Researcher: A tyrosine stands among leucines and charged residues on the helical surface of this target, kinesin light chain from Amphimedon queenslandica. The binder is an antibody Fv, numbered sequentially along each chain.

Target: MYERLLGVDHCSSISAYYCCGAERNVVALRLLYRVRYLIMLTHGEDHPEMSNVDFYIGLLLSNAGHYEESQAYLESALRLQNKFHGSQSITVATIHHLLANSLTHIGAFAEAKQNKRKAYNIYRTKFGPDHARTVQSYKKREVYH

Starting design: VH: QVQLQESGPGLVKPSETLSLTCTVSGFSISDLIWHWVRQAPGKGLEWLGVIIEKEFTYYNTPFTSRLTISVDTSKNQFSLKLSSVTAADTAVYYCARAEALAIDHWGQGTLVTVSS VL: EIVLTQSPDFQSVTPKEKVTITCRASQSVYNFLHWYQQKPDQSPKLLIKHASTLESGIPSRFSGSGSGTDFTLTINSLEAEDAATYYCQQVFDLPYTFGQGTKLEIK

Here is the predicted structure of the unmutated complex.
């Protein structure tokens, strides 16, 4: 049985996508849980490719409104990205942005603000202050001018 | 070492069903994620579909009514059936394995020609 | 469904030169983009995973960069054996899709 994955071997996450009529997202999550399971069997949890799998699972769960489960996968992805790919990548910034969104929905506003700041700083360094992604990362709390 | 080999008729008549089999060696088919991809002569790669856990499938939009991907674990094979074929279905067909999100093993490919 | 547009469609190049191929996605695919090489009459071969990670056994002259919608494959010092067609593939949203391909030939 291939259902020993982190926190989302539950039908509830898949059921949320059924309610929205998003069959392709159900298949995508099932594919990702399978990939994650195979990586665990062959390489263990601490593997560079796991960072991308957990990032994608976290993204799909956030889009489905499963914010606590999304947070768990995004935190795993962040740890692995920092370990294997460095702490200043665009992927790390994106994970921080998604974490901030999940934390806001959970009501953890101080942590959400810290993550928004981290995402903004990486985007600004990589793209400059006027780039769409940099502006989007800052927009929610401070300046929309 | 994982090896993939496509087999099946190289010529299929219009309106009939194209049927291909991919024989997998070096690994159990039930534990992996399997894809079919095709390439019309002189054209690019076209993703056809995937099968997960022997039964969960997703097919590319143009093929949803015509394509069936299935697994035979007793023979360590997975197969493709494409019904109601036309000349536009003439292509080299590849079976493929993905261990992660990327296709890391490809079969040799087999040309199927649709002609009367 | 996500469309990938490669540029150029075709390029004739001199050995030892730097070659750049681009892939543009119709919407963000984050880093979920792969590059494949296909030599004449051969099956495709995985080169680069997740935009920038070089597959084991691939020469270091190949590199990939980009995220979101704009991606680049670079061959820093082209060798004769690199004459092939190159494809990008997105695996962010089903159905998965390939770019139309970029054919490199040696002058």
């Amino acid at each position: 049985m291939y259902e020993r994955l982190l926190g989302v071997d539950h039908c509830s996450s898949i059921s949320a996508y059924y309610c929205c009529g998003a069959e392709r997202n159900v298949v995508a999550l099932r594919l990702l849980y399978r990939v994650r399971y195979l990586i665990m069997l062959t390489h263990g949890e601490d593997h560079p490719e796991m960072s991308n799998v957990d990032f994608y699972i976290g993204l799909l769960l956030s889009n489905a409104g499963h914010y606590e489960e999304s947070q768990a996968y995004l935190e795993s992805a962040l740890r692995l990205q920092n370990k294997f790919h460095g702490s200043q990548s665009i992927t790390v910034a994106t994970i921080h942005h998604l974490l901030a969104n999940s934390l806001t929905h959970i009501g953890a506003f101080a942590e959400a603000k810290q993550n928004k700041r981290k995402a903004y700083n990486i985007y600004r360094t990589k793209f400059g202050p006027d780039h769409a992604r940099t502006v989007q990362s800052y927009k929610k709390r401070e300046v929309y001018h | 070492q994982v090896q993939l080999q496509e087999s099946g008729p190289g010529l299929v008549k219009p309106s009939e069903t194209l049927s291909l089999t991919c024989t997998v060696s070096g690994f159990s088919i039930s534990d992996l994620i399997w894809h079919w991809v095709r390439q019309a002569p002189g054209k690019g790669l076209e993703w056809l579909g995937v099968i997960i856990e022997k039964e969960f499938t997703y097919y590319n939009t143009p093929f949803t009514s015509r394509l069936t991907i299935s697994v035979d674990t007793s023979k360590n094979q997975f197969s493709l059936k494409l019904s109601s074929v036309t000349a536009a279905d003439t292509a080299v067909y590849y079976c493929a394995r993905a261990e992660a999100l990327a296709i890391d093993h490809w079969g040799q490919g087999t040309l199927v020609t649709v002609s009367s | 469904e996500i469309v990938l547009t490669q540029s150029p469609d075709f390029q004739s190049v001199t050995p030892k030169e730097k070659v750049t191929i681009t892939c543009r996605a119709s919407q963000s695919v984050y880093n979920f983009l792969h590059w494949y090489q296909q030599k004449p009459d051969q099956s495709p071969k995985l080169l680069i995973k997740h935009a920038s990670t070089l597959e084991s056994g691939i020469p270091s002259r190949f590199s990939g960069s980009g995220s979101g919608t704009d991606f680049t494959l670079t061959i820093n010092s082209l060798e004769a054996e690199d004459a092939a067609t190159y494809y990008c593939q997105q695996v962010f949203d089903l159905p998965y899709t390939f770019g139309q391909g970029t054919k490199l030939e040696i002058k």

Modeller: That tyrosine is target Y56, which meets VL F32 and F92. All structures and binding effects here are predicted from computer-generated interfaces, not measured.

Researcher: Is binding up, down or flat after VH E53G and Y58D in CDR-H2?

Modeller: Predicted far down, with no reliable placement on the target. VH E53 forms salt bridges with target R30 and R34, and VH Y58 rests against target R24 and V27. Losing either interaction could be responsible.

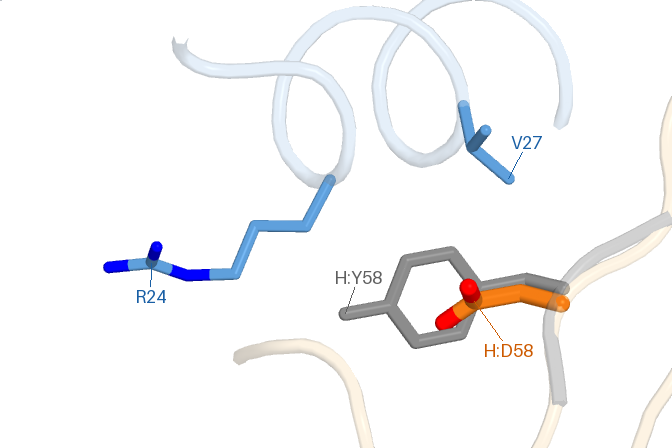
VH Y58D overlaid on the earlier pose near target R24 and V27, with the old side chain gray, the new orange and the target blue. Each close-up shows one of several predicted models, with close polar atoms joined by dashes; the text follows the consensus of the predictions, so the two can differ.

Researcher: Would VH L32F in CDR-H1 outcompete the starting design?

Modeller: Yes, it is expected to, and it becomes the best design so far. Both side chains only graze target L38, so the contacts leave the gain unexplained.

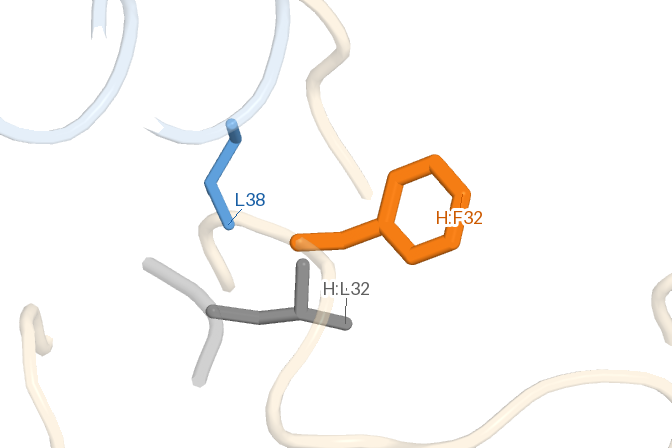
VH L32F beside target L38.

Researcher: With VH I52N in CDR-H2 and VL F92W in CDR-L3, does that design attach better?

Modeller: No, it is predicted to attach far less well, and its position becomes uncertain. VH I52 lies against target L31, while VL F92 covers target Y56 and L59 and hydrogen-bonds to Y56 through its backbone. Asparagine may be too polar, tryptophan too bulky, or both.

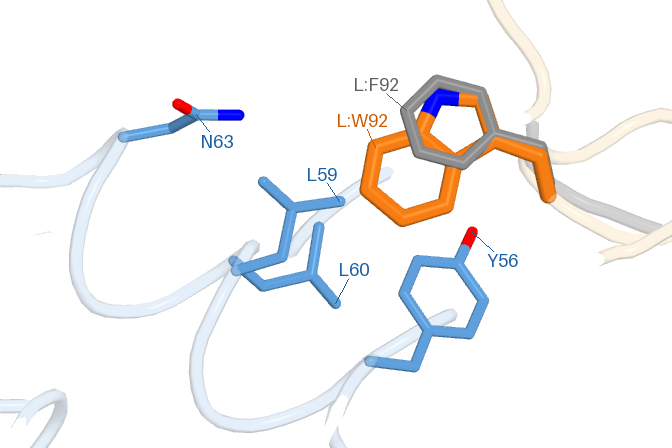
VL F92W overlaid on the earlier pose near target Y56, L59, L60 and N63.

Researcher: Do VH F56I in CDR-H2 and VL L94W in CDR-L3 enhance binding?

Modeller: No, modelled binding is about the same, so neither is kept. Isoleucine preserves the contact with target R30. Tryptophan retains target V27 and A28, hydrogen-bonds with R24 and reaches L31, but VL Y96 loses its own contact with L31, perhaps offsetting that.

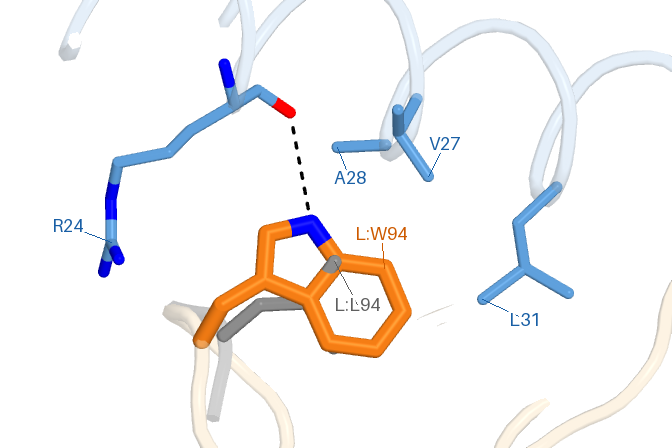
VL L94W with target R24, V27, A28 and L31.

Researcher: Is the framework replacement VL K49A beneficial, detrimental or neutral?

Modeller: Neutral by prediction, and lysine stays. Its salt bridge to target E49 disappears, along with a hydrogen bond from VL N31 to target T91. The bridge may contribute little because water competes for both charges.

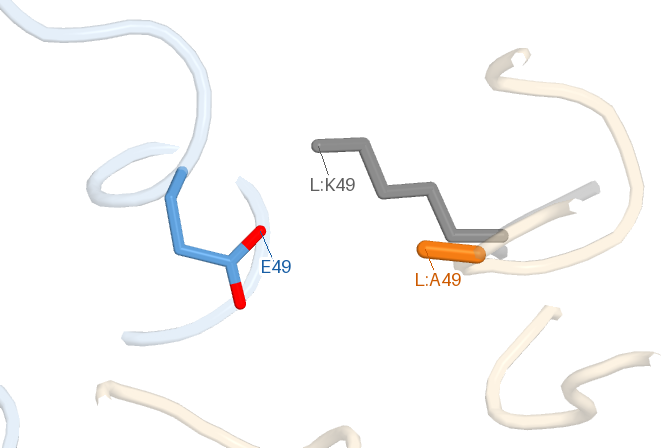
VL K49A beside target E49.

Researcher: Which way does binding go after VL F92E alone?

Modeller: Sharply down in the prediction, with no dependable pose. A charge replaces the ring covering target Y56 and L59, and burying it on that largely nonpolar patch is probably costly.

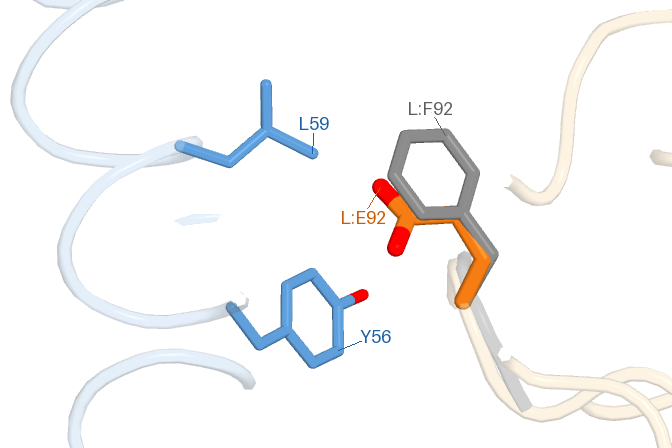
VL F92E overlaid on the earlier pose near target Y56 and L59.

Researcher: Would a candidate with VH Y58N and, in CDR-H3, A102P outcompete the best design so far?

Modeller: Yes, it is predicted to, and both carry forward. Proline meets target E49, where alanine has no stable contact, and may stiffen the loop. Asparagine gives up tyrosine's packing against target R24 and V27, only brushing the latter.

Elsewhere, VH D31, I33 and F56 gain target T42, L38 and L31, respectively. VH I33 leaves target L31, VH S30 loses its backbone hydrogen bond to target R34, and VH E53 loses its bridge to target R30. Neither replacement can be credited alone.

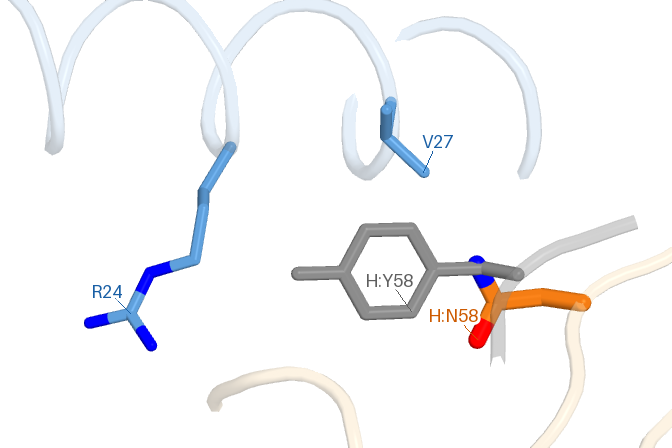
VH Y58N near target R24 and V27.

Researcher: Does it attach better with VH F56L and VL F92L added?

Modeller: No, computed attachment is weaker. VH L56 keeps target R30 but loses V27 and L31, while VL L92 keeps target Y56 but loses L59. CDR-H3 also sheds contacts with target H47 and E49. Leucine seems to lack phenylalanine's reach, though the two effects cannot be separated.

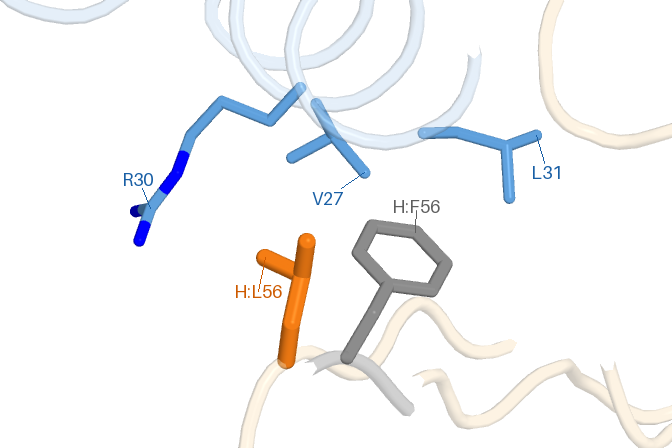
VH F56L with target V27, R30 and L31.

Researcher: Does VH A100V in CDR-H3 enhance binding?

Modeller: No, it reduces predicted binding. Valine keeps alanine's contact with target E49 and adds I39, and VL gains contacts too, but VH P102 comes away from E49. The branched side chain may nudge the loop out of place.

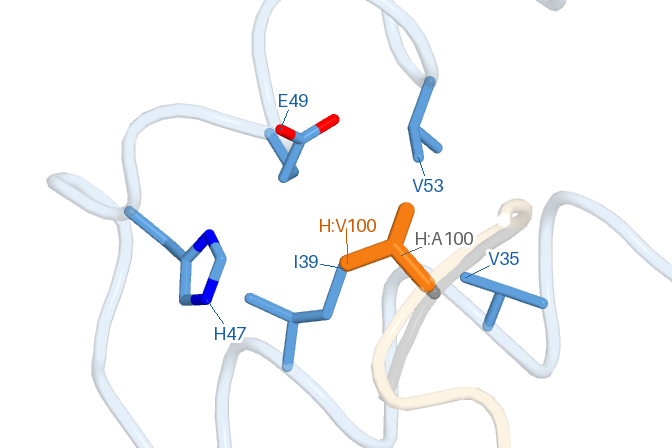
VH A100V among target V35, I39, H47, E49 and V53.

Researcher: Which label fits VH F56I combined with VL Y30L in CDR-L1?

Modeller: Strongly detrimental in the prediction, with no trustworthy pose. This removes the VH ring on target V27, R30 and L31 and the VL ring on target F55, L59 and T94. F56I is tolerated in an earlier candidate, which casts suspicion on Y30L, although the background differs.

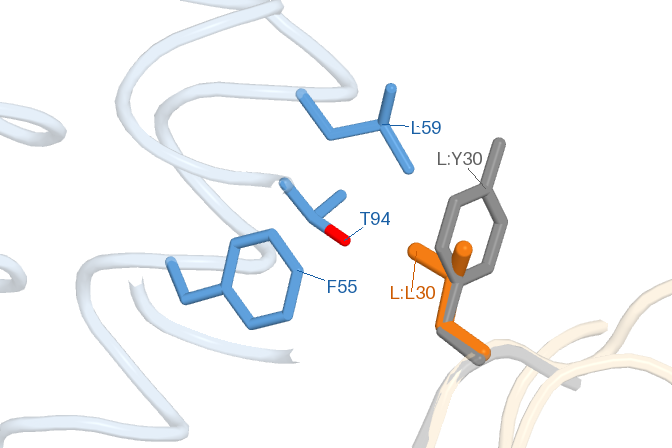
VL Y30L near target F55, L59 and T94.

Researcher: Up, down or flat after VH A100W?

Modeller: Modelled binding is far down, and the complex has no clear arrangement. Alanine sits against target E49, and since valine also loses, there is probably little room for more.

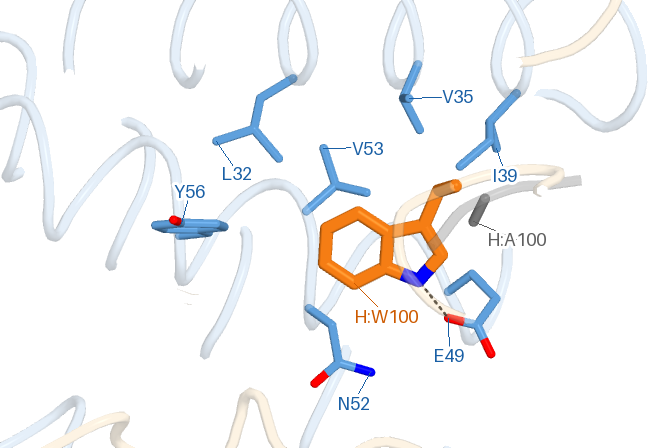
VH A100W among target L32, V35, I39, E49, N52, V53 and Y56.

Researcher: Would VL Y30N outcompete the best design so far?

Modeller: No, it is expected to lose by a wide margin. Tyrosine spans target F55, L59 and T94, whereas asparagine merely skims L59. Neighbouring VL N31 also loses target F55 and T91. Gains elsewhere do not compensate, suggesting this patch needs a broad ring.

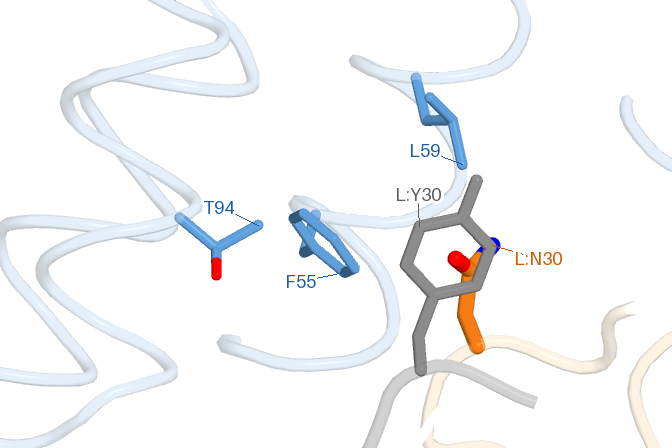
VL Y30N near target F55, L59 and T94.

Researcher: Does the binder attach better after VL D93Q and Y96W in CDR-L3?

Modeller: Yes, predicted attachment improves, and both are kept. Glutamine trades aspartate's salt bridge with target R24 for packing against it. Tryptophan settles onto target L31, which tyrosine hardly reaches in this background. Fuller nonpolar coverage may help, but neither replacement is tried alone.

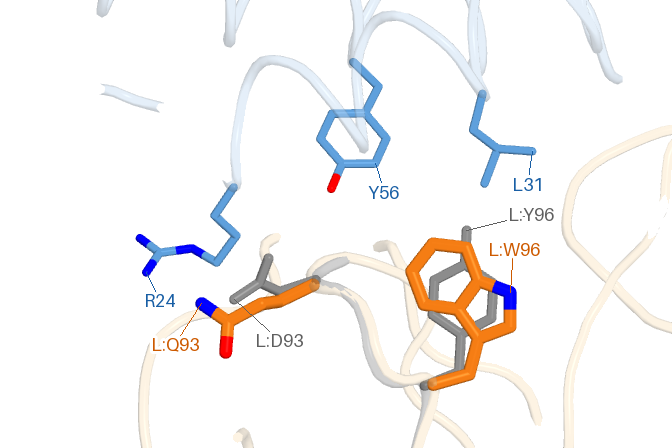
VL D93Q and Y96W with target R24, L31 and Y56.

Researcher: Do VH E99G in CDR-H3 and VL N31F in CDR-L1 enhance binding?

Modeller: No, they greatly reduce computed binding. Glycine forfeits glutamate's hydrogen bonds to target H43 and H47 and only grazes I39. Phenylalanine touches target N52, F55 and T91 but cannot reproduce asparagine's hydrogen bonds to N52 and T91. VH P102 also loses target E49. Either set of polar contacts could matter.

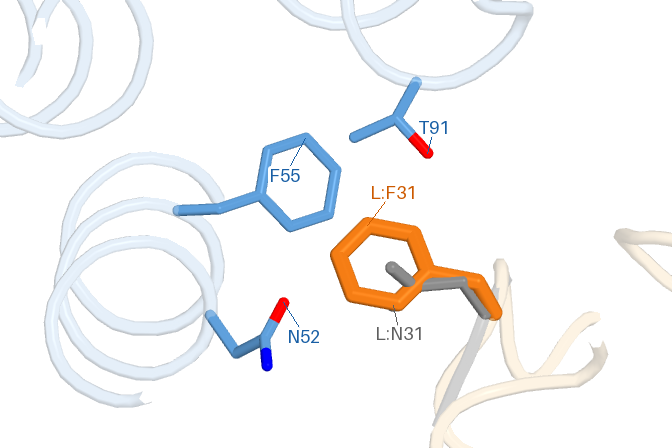
VL N31F with target N52, F55 and T91.

Researcher: Which candidate is best overall?

Modeller: The one carrying VH L32F, Y58N and A102P with VL D93Q and Y96W. It is predicted to bind far better than the start, with a confidently modelled interface.

Its sequence: VH: QVQLQESGPGLVKPSETLSLTCTVSGFSISDFIWHWVRQAPGKGLEWLGVIIEKEFTNYNTPFTSRLTISVDTSKNQFSLKLSSVTAADTAVYYCARAEALPIDHWGQGTLVTVSS VL: EIVLTQSPDFQSVTPKEKVTITCRASQSVYNFLHWYQQKPDQSPKLLIKHASTLESGIPSRFSGSGSGTDFTLTINSLEAEDAATYYCQQVFQLPWTFGQGTKLEIK

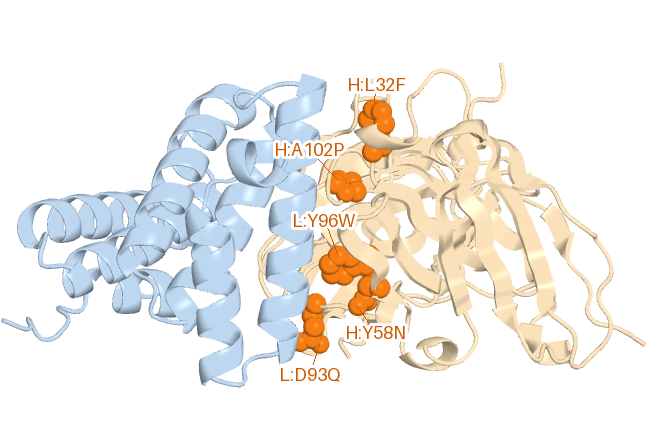
The whole final complex, with the target pale blue, the binder pale orange and side chains differing from the start as orange spheres.

Researcher: What does this target want from a binder?

Modeller: The predictions favor aromatic rings over target F55, Y56 and L59, namely tyrosine at VL 30 and phenylalanine at VL 92. They also favor a small residue at VH 100 beside target E49 and, for unclear reasons, phenylalanine at VH 32.

Less certainly, paired replacements support VL W96 and VH F56 around target L31, VL Q93 at target R24, and VH P102 together with N58. They also support keeping the hydrogen bonds of VH E99 and VL N31.

The predictions argue against a negative charge at VL 92, a smaller side chain at VL 30 and added bulk at VH 100, even when that bulk makes new contacts.